The target was a multicopper oxidase domain-containing protein from Actinomycetes.

Target sequence: MATSPQIAGPLPGSEPDLSGEPIAQSRSVALSDDGGNNFWINGKLFDMNKPTFKKPATLGTVEEWTLTNTSGHDHPFHLHIAPFQVLSVNGVAQHPADYMDTVSVPHAVNGAAGKVVIRIRFSDFTGIWMFHCHITGHEDNGMMGYVNVIAAGSSG

Starting minibinder: GSKRMTLREFMDRMRRGFAEQYSERQFEAFYRYLREELGYNDEDQMVDSNKMFRIFVRYMERNYR

Backbone model:
């Protein structure tokens, strides 16, 4: 059996394509800054006591998130726990739609926000799933958030 | 916004919020880091929740994911 295929789950670098999956929720993550010391997600600085989204994600479901960036900086968006699939960058479909844990969200050009579309399967773990700009100074100055993931069938 | 809480309360919230993601051994390692490297050695001291949370996230990402 040394060469027999194993159909137990995706191989590294060959994760399932999420582009055809039913979407449980669509969400917007807007990245912005003031050109100084404030870096916002959805117009807010990070607050440990307030999730970025009040409605939790349900374990096992797929969501589509649209990441936008109105600032003059590229912001590498990083998600904890599970990698996500990048579907498009600035409207250009990605081929193959690779899984990543970080994707650069391009800066705004001529007033048009940079835009990245991703799909996330909330697999394996309930609880707090963090996300943030992967630039240390930006993360430390507010560009961090989270979503709560709850078990299927839970009342939230 | 940002709230102050005791270090004990902060650690309890991290243990509850990330219970499926990190083991108790990993939480203990983080608490040791706080005490030994950053000088947070009194469970009843008041801490800034947002600062502590950012320290937690950075520590766990650097060391475990």
């Amino acid at each position: 059996m040394a060469t027999s295929p194993q159909i137990a789950g995706p191989l590294p670098g060959s994760e399932p394509d999420l582009s055809g999956e039913p979407i449980a929720q669509s969400r917007s993550v807007a990245l912005s800054d003031d050109g100084g010391n404030n870096f916002w997600i959805n117009g807010k600085l990070f607050d440990m006591n307030k999730p970025t989204f009040k409605k939790p994600a349900t374990l096992g479901t797929v969501e589509e998130w649209t990441l936008t960036n109105t600032s003059g900086h590229d912001h590498p968006f990083h998600l904890h726990i599970a990698p996500f699939q990048v579907l498009s960058v600035n409207g250009v479909a990605q081929h193959p739609a690779d899984y990543m844990d970080t994707v650069s969200v391009p800066h705004a050009v001529n007033g048009a926000a940079g835009k990245v579309v991703i799909r996330i399967r909330f697999s394996d773990f309930t609880g707090i799933w963090m996300f943030h700009c992967h630039i240390t100074g930006h993360e430390d100055n507010g560009m961090m958030g989270y979503v709560n993931v709850i078990a299927a069938g839970s009342s939230g | 916004g940002s709230k102050r809480m005791t270090l004990r309360e902060f650690m309890d919230r991290m243990r509850r919020g990330f219970a499926e993601q990190y083991s108790e051994r990993q939480f203990e390692a983080f608490y040791r880091y706080l005490r030994e490297e950053l000088g947070y050695n009194d469970e009843d001291q008041m801490v800034d929740s947002n600062k502590m949370f950012r320290i937690f996230v950075r520590y766990m990402e650097r060391n475990y994911r």

All structures and binding effects described here were predicted by computation, and none was measured.

## Mutant 1: positions 18 and 57

The starting binder, the first template, received p.Phe18Tyr in helix 1 and p.Val57Pro in helix 3. Phe18 had rested against target Ile128 and Met130, and Val57 against Met130. Per the predictions, the pair appeared to compromise binding, and it was dropped. No reliable bound arrangement emerged. Proline may have distorted helix 3, although the tyrosine could also have contributed.

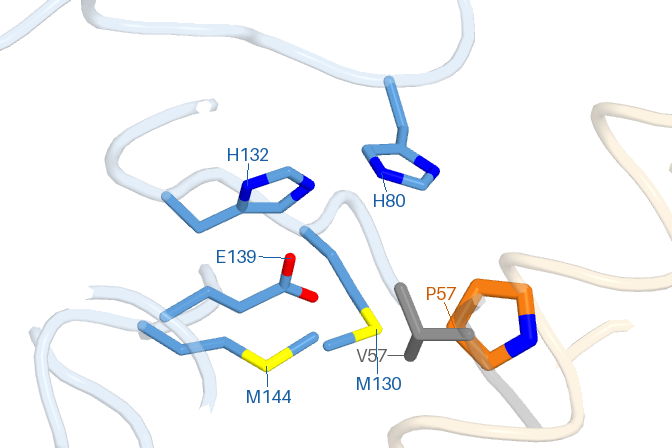
Binder p.Val57Pro is shown with the old side chain gray, the new one orange, and target residues including His80, Met130 and Met144 blue. Here and below, any dashes link polar atoms that lie close in one sampled model; some don't hold up in repeat predictions, and the text doesn't count them.

## Mutant 2: positions 10, 13 and 20

This mutant combined p.Phe10Trp, p.Arg13Val and p.Glu20Trp. In helix 1, Phe10 and Arg13 had touched target Met48, with Arg13 also hydrogen-bonding to Asn49. The binder's loop residue Glu20 had contacted target Phe125 and hydrogen-bonded to Thr126. For these replacements, predicted binding was steady, and the template stayed. The binder shifted, keeping positions 10 and 13 on target Met48 while Trp20 met target Gly127 and Asn148. New packing may have offset the lost hydrogen bonds.

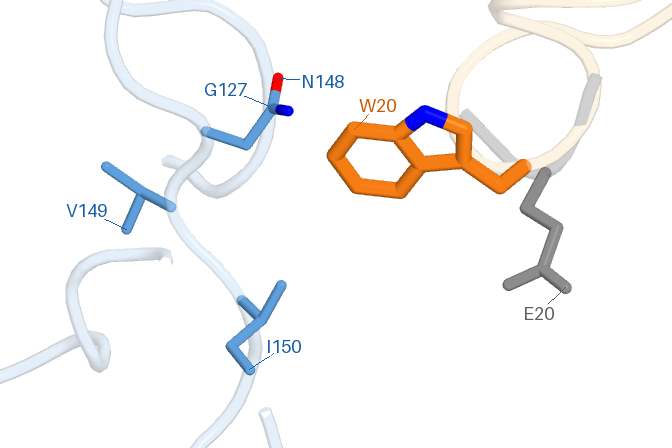
Binder p.Glu20Trp is shown near target Gly127 and Asn148, with the old binder laid onto the new pose.

## Mutant 3: positions 17 and 18

Helix 1 received p.Gly17Ile and p.Phe18Ile. Gly17 had shared a backbone hydrogen bond with target Ile128, and Phe18 had covered Ile128 and Met130. The pair seemed binding-neutral in the model and was not kept. In a shifted pose, Ile18 still met target Ile128, but Ile17 only grazed the surface and binder Glu20 lost its contacts. A new salt bridge from binder Arg54 to target Asp140 perhaps compensated.

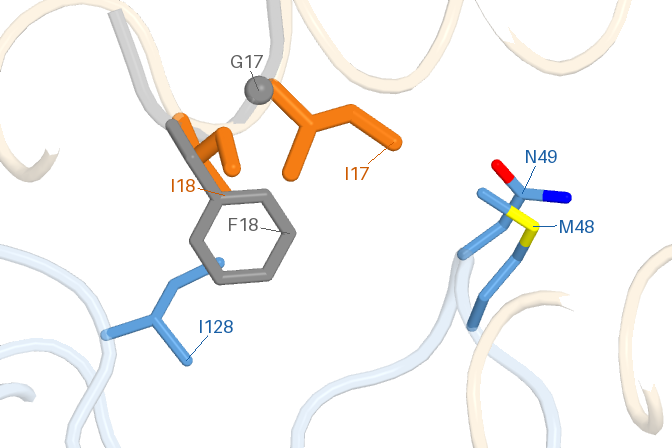
Binder p.Gly17Ile and p.Phe18Ile appear beside target Met48, Asn49 and Ile128, with the old binder superimposed on the new pose.

## Mutant 4: positions 13, 20 and 54

The replacements were p.Arg13Ile, p.Glu20Lys and p.Arg54Ala. Arg13 had engaged target Met48 and Asn49, Glu20 target Phe125 and Thr126, and Arg54, in helix 3, target Asp140 and Met144. According to the predictions, the set appeared to compromise binding severely, and it was discarded. The binder could not be placed with confidence. Position 13 had already tolerated valine, so suspicion fell more on the charge reversal at 20 or the truncation at 54.

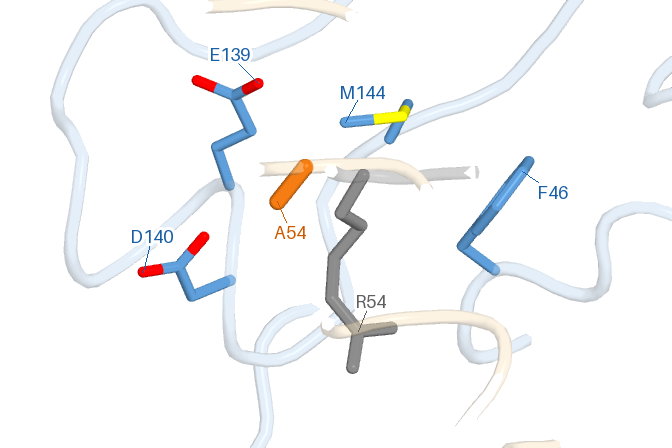
Binder p.Arg54Ala is shown with target Phe46, Glu139, Asp140 and Met144.

## Mutant 5: positions 20 and 65

Here p.Glu20Asp shortened the acid facing target Phe125 and Thr126, while p.Arg65Ala changed the binder's last residue, which had no stable target contact. For this pair, modelled binding was about the same, leaving the template unchanged. Asp20 preserved the packing and hydrogen bonds, suggesting that the shorter carboxylate could do the same job. Binder Ser49 gained contact with target Met48, and binder Arg54 a salt bridge to target Asp140, without evident benefit.

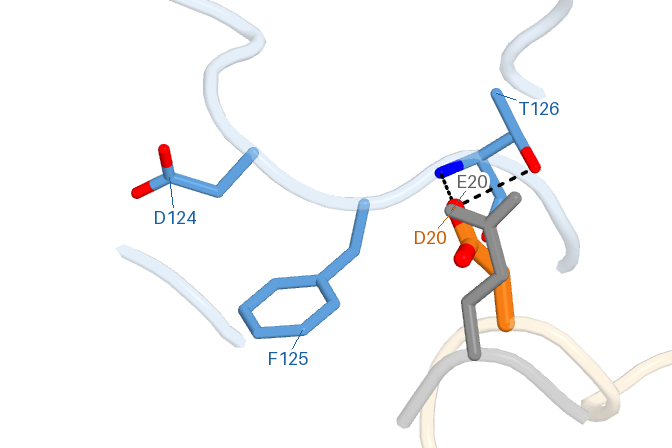
Binder p.Glu20Asp appears beside target Asp124, Phe125 and Thr126.

## Mutant 6: positions 28, 31 and 41

This mutant carried p.Glu28Asp and p.Tyr31Arg in helix 2 and p.Asn41Asp in a loop. None of the original residues had consistently touched the target. The trio seemed binding-neutral in the prediction and was not adopted. The new residues also stayed clear of the target, which probably explained their lack of effect.

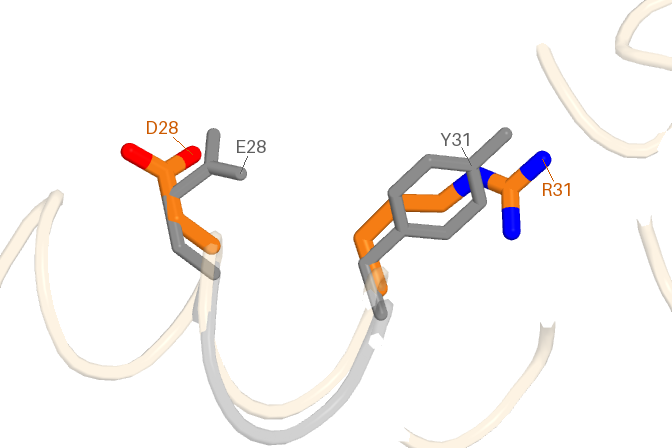
Binder p.Glu28Asp and p.Tyr31Arg are shown with no target residue near enough to draw.

## Mutant 7: positions 18 and 53

Two aromatic rings were replaced through p.Phe18Leu and p.Phe53Arg. Phe18 had contacted target Ile128 and Met130, while Phe53, in helix 3, had nestled among target Phe46, Met48, Met130 and Met144. Per the model, the pair appeared to compromise binding greatly, and it was set aside. No dependable complex was obtained. The likelier cause was arginine, since burying a charge among nonpolar side chains is costly, but it was not tested alone.

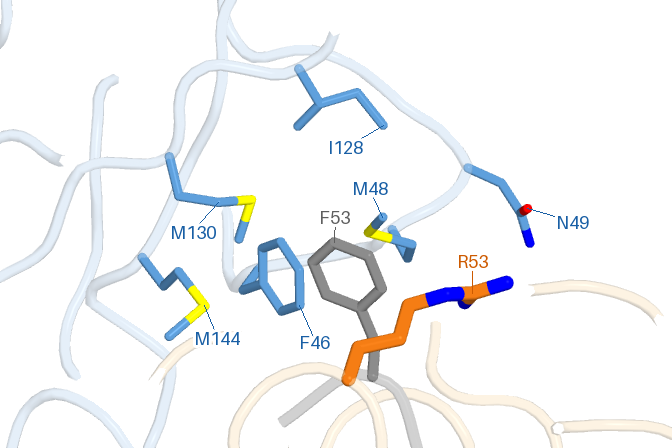
Binder p.Phe53Arg is shown among target Phe46, Met48, Met130 and Met144.

## Mutant 8: positions 14 and 54

The binder received p.Met14Trp in helix 1 and p.Arg54Trp in helix 3. Met14 had leaned on target Met48, and Arg54 on target Asp140 and Met144. For this mutant, predicted binding was far lower, so the template stood. Its position on the target was uncertain. Either bulky ring might have crowded the interface, and Trp54 also removed a positive charge beside an acidic patch.

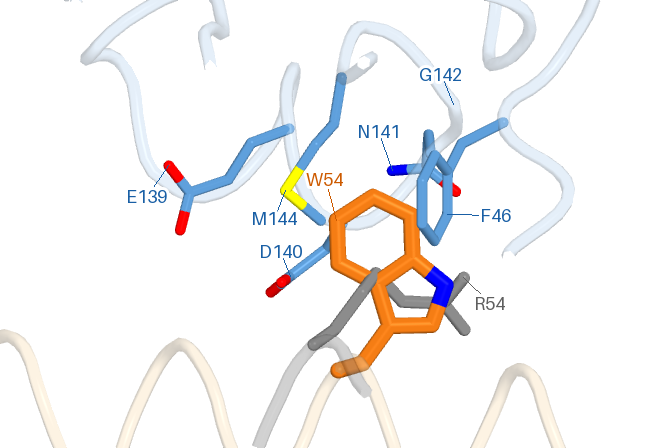
Binder p.Arg54Trp appears near target Phe46, Glu139, Asp140 and Met144.

## Mutant 9: positions 10, 13 and 18

Helix 1 took p.Phe10Met, p.Arg13Val and p.Phe18Tyr. Phe10 had touched target Met48, Arg13 target Met48 and Asn49, and Phe18 target Ile128 and Met130. The combination seemed to hurt predicted binding badly and was not kept. No trustworthy contacts could be read. Both mutants containing Tyr18 had fared poorly, perhaps because its hydroxyl was ill suited to a nonpolar surface, although losing the ring at position 10 could also have mattered.

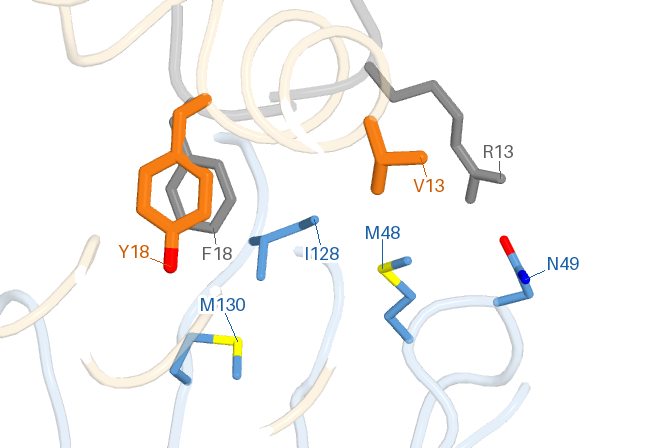
Binder p.Phe18Tyr and p.Arg13Val are shown with target Met48, Asn49, Ile128 and Met130.

## Mutant 10: positions 3 and 53

This mutant paired p.Lys3Leu with p.Phe53Leu. Lys3, in the binder's opening loop, had only brushed target Asn49, whereas Phe53 had lain against target Phe46, Met48, Met130 and Met144. Per the predictions, the pair appeared to compromise binding, and the template was retained. The binder found no well-defined placement. Leucine preserved hydrophobicity, so the result hinted that position 53 also needed the breadth of a ring.

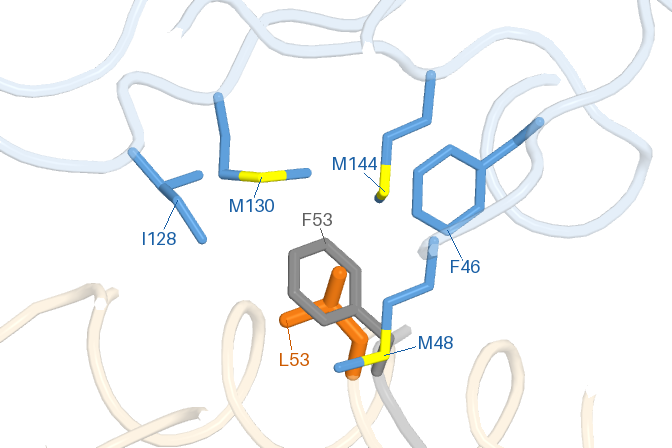
Binder p.Phe53Leu is shown against target Phe46, Met48, Ile128, Met130 and Met144.

## Mutant 11: positions 53 and 61

Here p.Phe53Leu, facing the same nonpolar patch, came with p.Glu61Ala further along helix 3. Glu61 had hydrogen-bonded to target His78, His132 and His134, touched His80 and sat near the like-charged Glu139. For these replacements, computed binding was lower, and neither was kept. The complex was again unresolved. Leu53 was the common suspect in this mutant and the previous one, though losing the histidine bonds may have added to the cost.

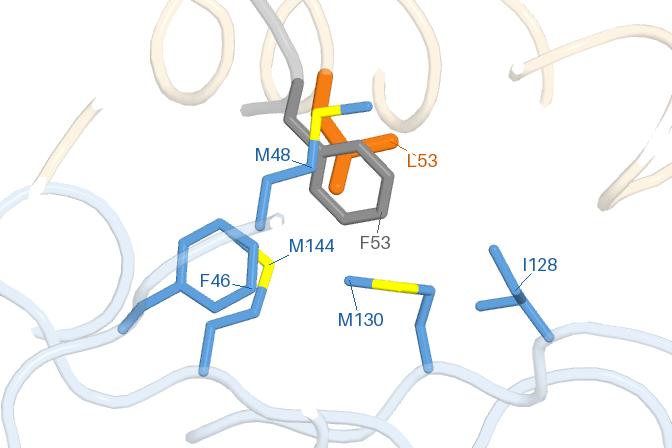
Binder p.Phe53Leu appears with target Phe46, Met48, Met130 and Met144 around it.

## Mutant 12: positions 19, 20 and 21

The loop after helix 1 received p.Ala19Gly, p.Glu20Asp and p.Gln21Met. Ala19 had made no lasting contact, and Glu20 had engaged target Phe125 and Thr126. Gln21 had touched target Ile81 and Phe125 and hydrogen-bonded to the Ile128 backbone. The set seemed to help predicted binding, and this mutant became the template.

Met21 gave up that hydrogen bond but extended its packing to target Gly127 and Trp129. Asp20 kept the glutamate's contacts, Gly19 stayed free, and binder Arg58 gained a salt bridge to target Glu139. Since Asp20 had looked neutral earlier, methionine packing or a more flexible loop plausibly contributed, though neither was isolated.

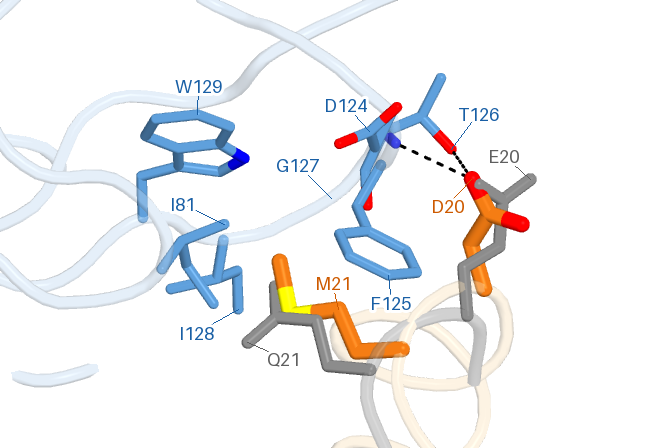
Binder p.Gln21Met and p.Glu20Asp are shown with target Ile81, Phe125, Thr126, Gly127 and Trp129.

## Mutant 13: positions 3 and 20

The new template received p.Lys3Arg and the reversion p.Asp20Glu. Lys3 had skimmed target Asn49, while Asp20 had contacted target Phe125 and hydrogen-bonded to Thr126. According to the model, the pair appeared to compromise binding, and it was dropped. Arg3 only grazed target Asp47 and Asn49, and Glu20 made just glancing contact with Phe125 and Thr126. Glutamate had served in the original loop, so any preference for aspartate probably depended on the altered neighbors.

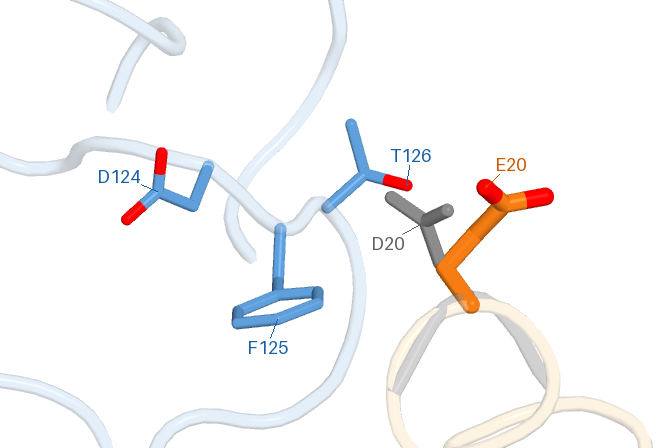
Binder p.Asp20Glu is shown beside target Asp124, Phe125 and Thr126.

## Mutant 14: positions 58 and 61

Helix 3 took p.Arg58Ala and p.Glu61Pro. Arg58 had formed salt bridges with target Glu139 and Asp140, and binder Glu61 had hydrogen-bonded to target His78 and touched His80. For this pair, predicted binding was lower, and the template stayed. Neither new residue held on to the target. The binder moved, gaining hydrogen bonds through its Gly1 but losing those from its Arg13 and Gly17. Lost polar anchors, perhaps compounded by proline in a helix, offered a likely explanation.

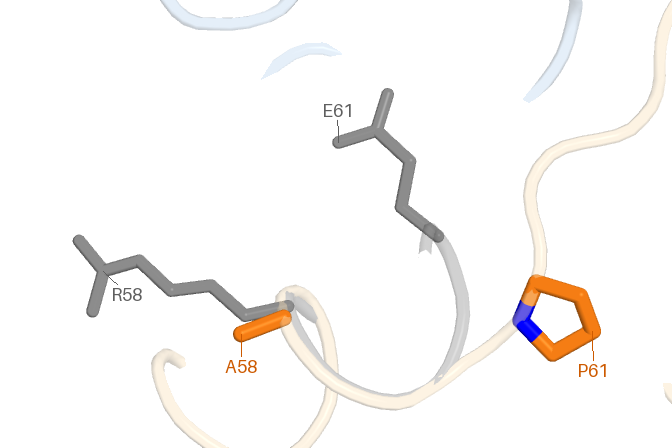
Binder p.Glu61Pro and p.Arg58Ala are shown with the old binder laid onto the new pose and no target residue close enough to draw.

## Mutant 15: positions 21 and 57

The replacements were p.Met21Lys and p.Val57Glu. Met21 had lain against target Ile81, Phe125, Gly127 and Trp129, and binder Val57 against target Met130. The pair seemed to help binding in the model, and both were carried into the template.

Lys21 kept only the contacts with target Ile81 and Phe125. Glu57 hydrogen-bonded to target His80 and His132 and touched Met130 and Met144, while binder Arg54 gained a salt bridge to target Asp140. These additions may have outweighed both the reduced loop packing and the repulsion between Glu57 and target Glu139.

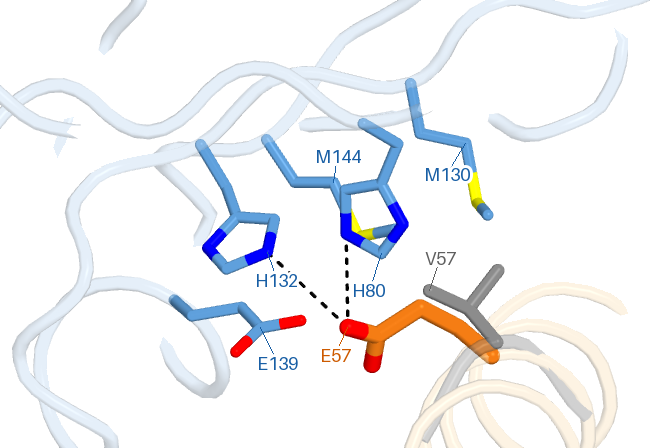
Binder p.Val57Glu appears among target His80, Met130, His132, Glu139 and Met144.

## Mutant 16: positions 18 and 57

This mutant combined p.Phe18Ala with p.Glu57Phe. Phe18 had covered target Ile128 and Met130, while Glu57 had engaged target His80, His132, Met130 and Met144, close to Glu139. Per the predictions, the pair appeared to boost binding greatly, and it became the template.

Phe57 now covered target Ile128 and Met130, and Ala18 took over from Gly17 the backbone hydrogen bond to Ile128. Binder Asp20 added a backbone bond to target Thr126, and binder Phe53 reached target Tyr146, although Met14 and Lys21 lost touch with target Met48 and Ile81, respectively. In effect, a ring had moved from helix 1 to helix 3. Alanine may have made room for it, and removing the acid may have eased repulsion, but the two replacements were not tested separately.

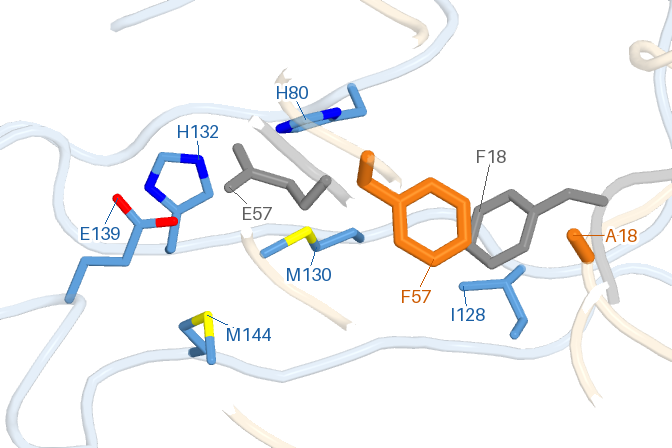
Binder p.Glu57Phe and p.Phe18Ala are shown with target His80, Ile128, Met130 and Glu139.

## Mutant 17: positions 54 and 57

Helix 3 received p.Arg54Ala and p.Phe57Asn. Arg54 had stretched along target Glu139, Asp140 and Met144, forming a salt bridge with Asp140, and binder Phe57 had rested on target Ile128 and Met130. The pair seemed to hurt predicted binding severely and was discarded. No credible bound structure remained. Removing a charge pair and a nonpolar contact together probably undermined the helix's hold on the target.

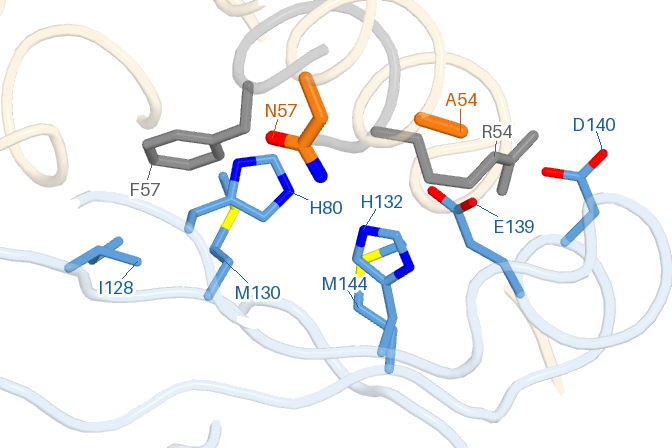
Binder p.Arg54Ala and p.Phe57Asn appear near target Ile128, Met130, Glu139, Asp140 and Met144.

## The resulting design and the target's preferences

Mutant 16 was the best design overall, with a confidently modelled interface and far better predicted binding than the start. It carried p.Phe18Ala, p.Ala19Gly, p.Glu20Asp, p.Gln21Lys and p.Val57Phe.

Final sequence: GSKRMTLREFMDRMRRGAGDKYSERQFEAFYRYLREELGYNDEDQMVDSNKMFRIFFRYMERNYR

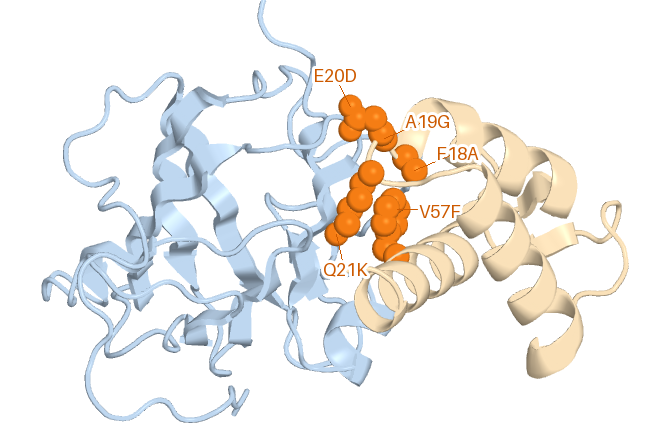
The whole final complex is shown with the target pale blue, the binder pale orange and the side chains that differ from the start as orange spheres.

The predictions favored an aromatic center on helix 3, with binder Phe53 and Phe57 covering target Phe46, Met48, Ile128, Met130 and Tyr146, and a small residue at binder position 18 alongside Phe57. Around it they favored complementary polar groups: binder Arg54 and Arg58 against target Asp140 and Glu139, and binder Glu61 against target His78. Binder Asn50, never varied, hydrogen-bonded to the target backbone at Phe46 and Met48.

Outside that helix, the favored design used the Ala18 backbone to pair with target Ile128, a short acid at 20 to hold target Thr126, and a long side chain at 21 to lie on target Phe125. Binder Phe10 and Arg13 met target Met48 and Asn49 but tolerated some change.

Because every mutant combined replacements, preferences at single positions remained inferences. With that caution, the predictions argued against proline in helix 3, tyrosine at 18, leucine or arginine at 53, and giving up Arg54, whose replacement always accompanied a large drop in computed binding.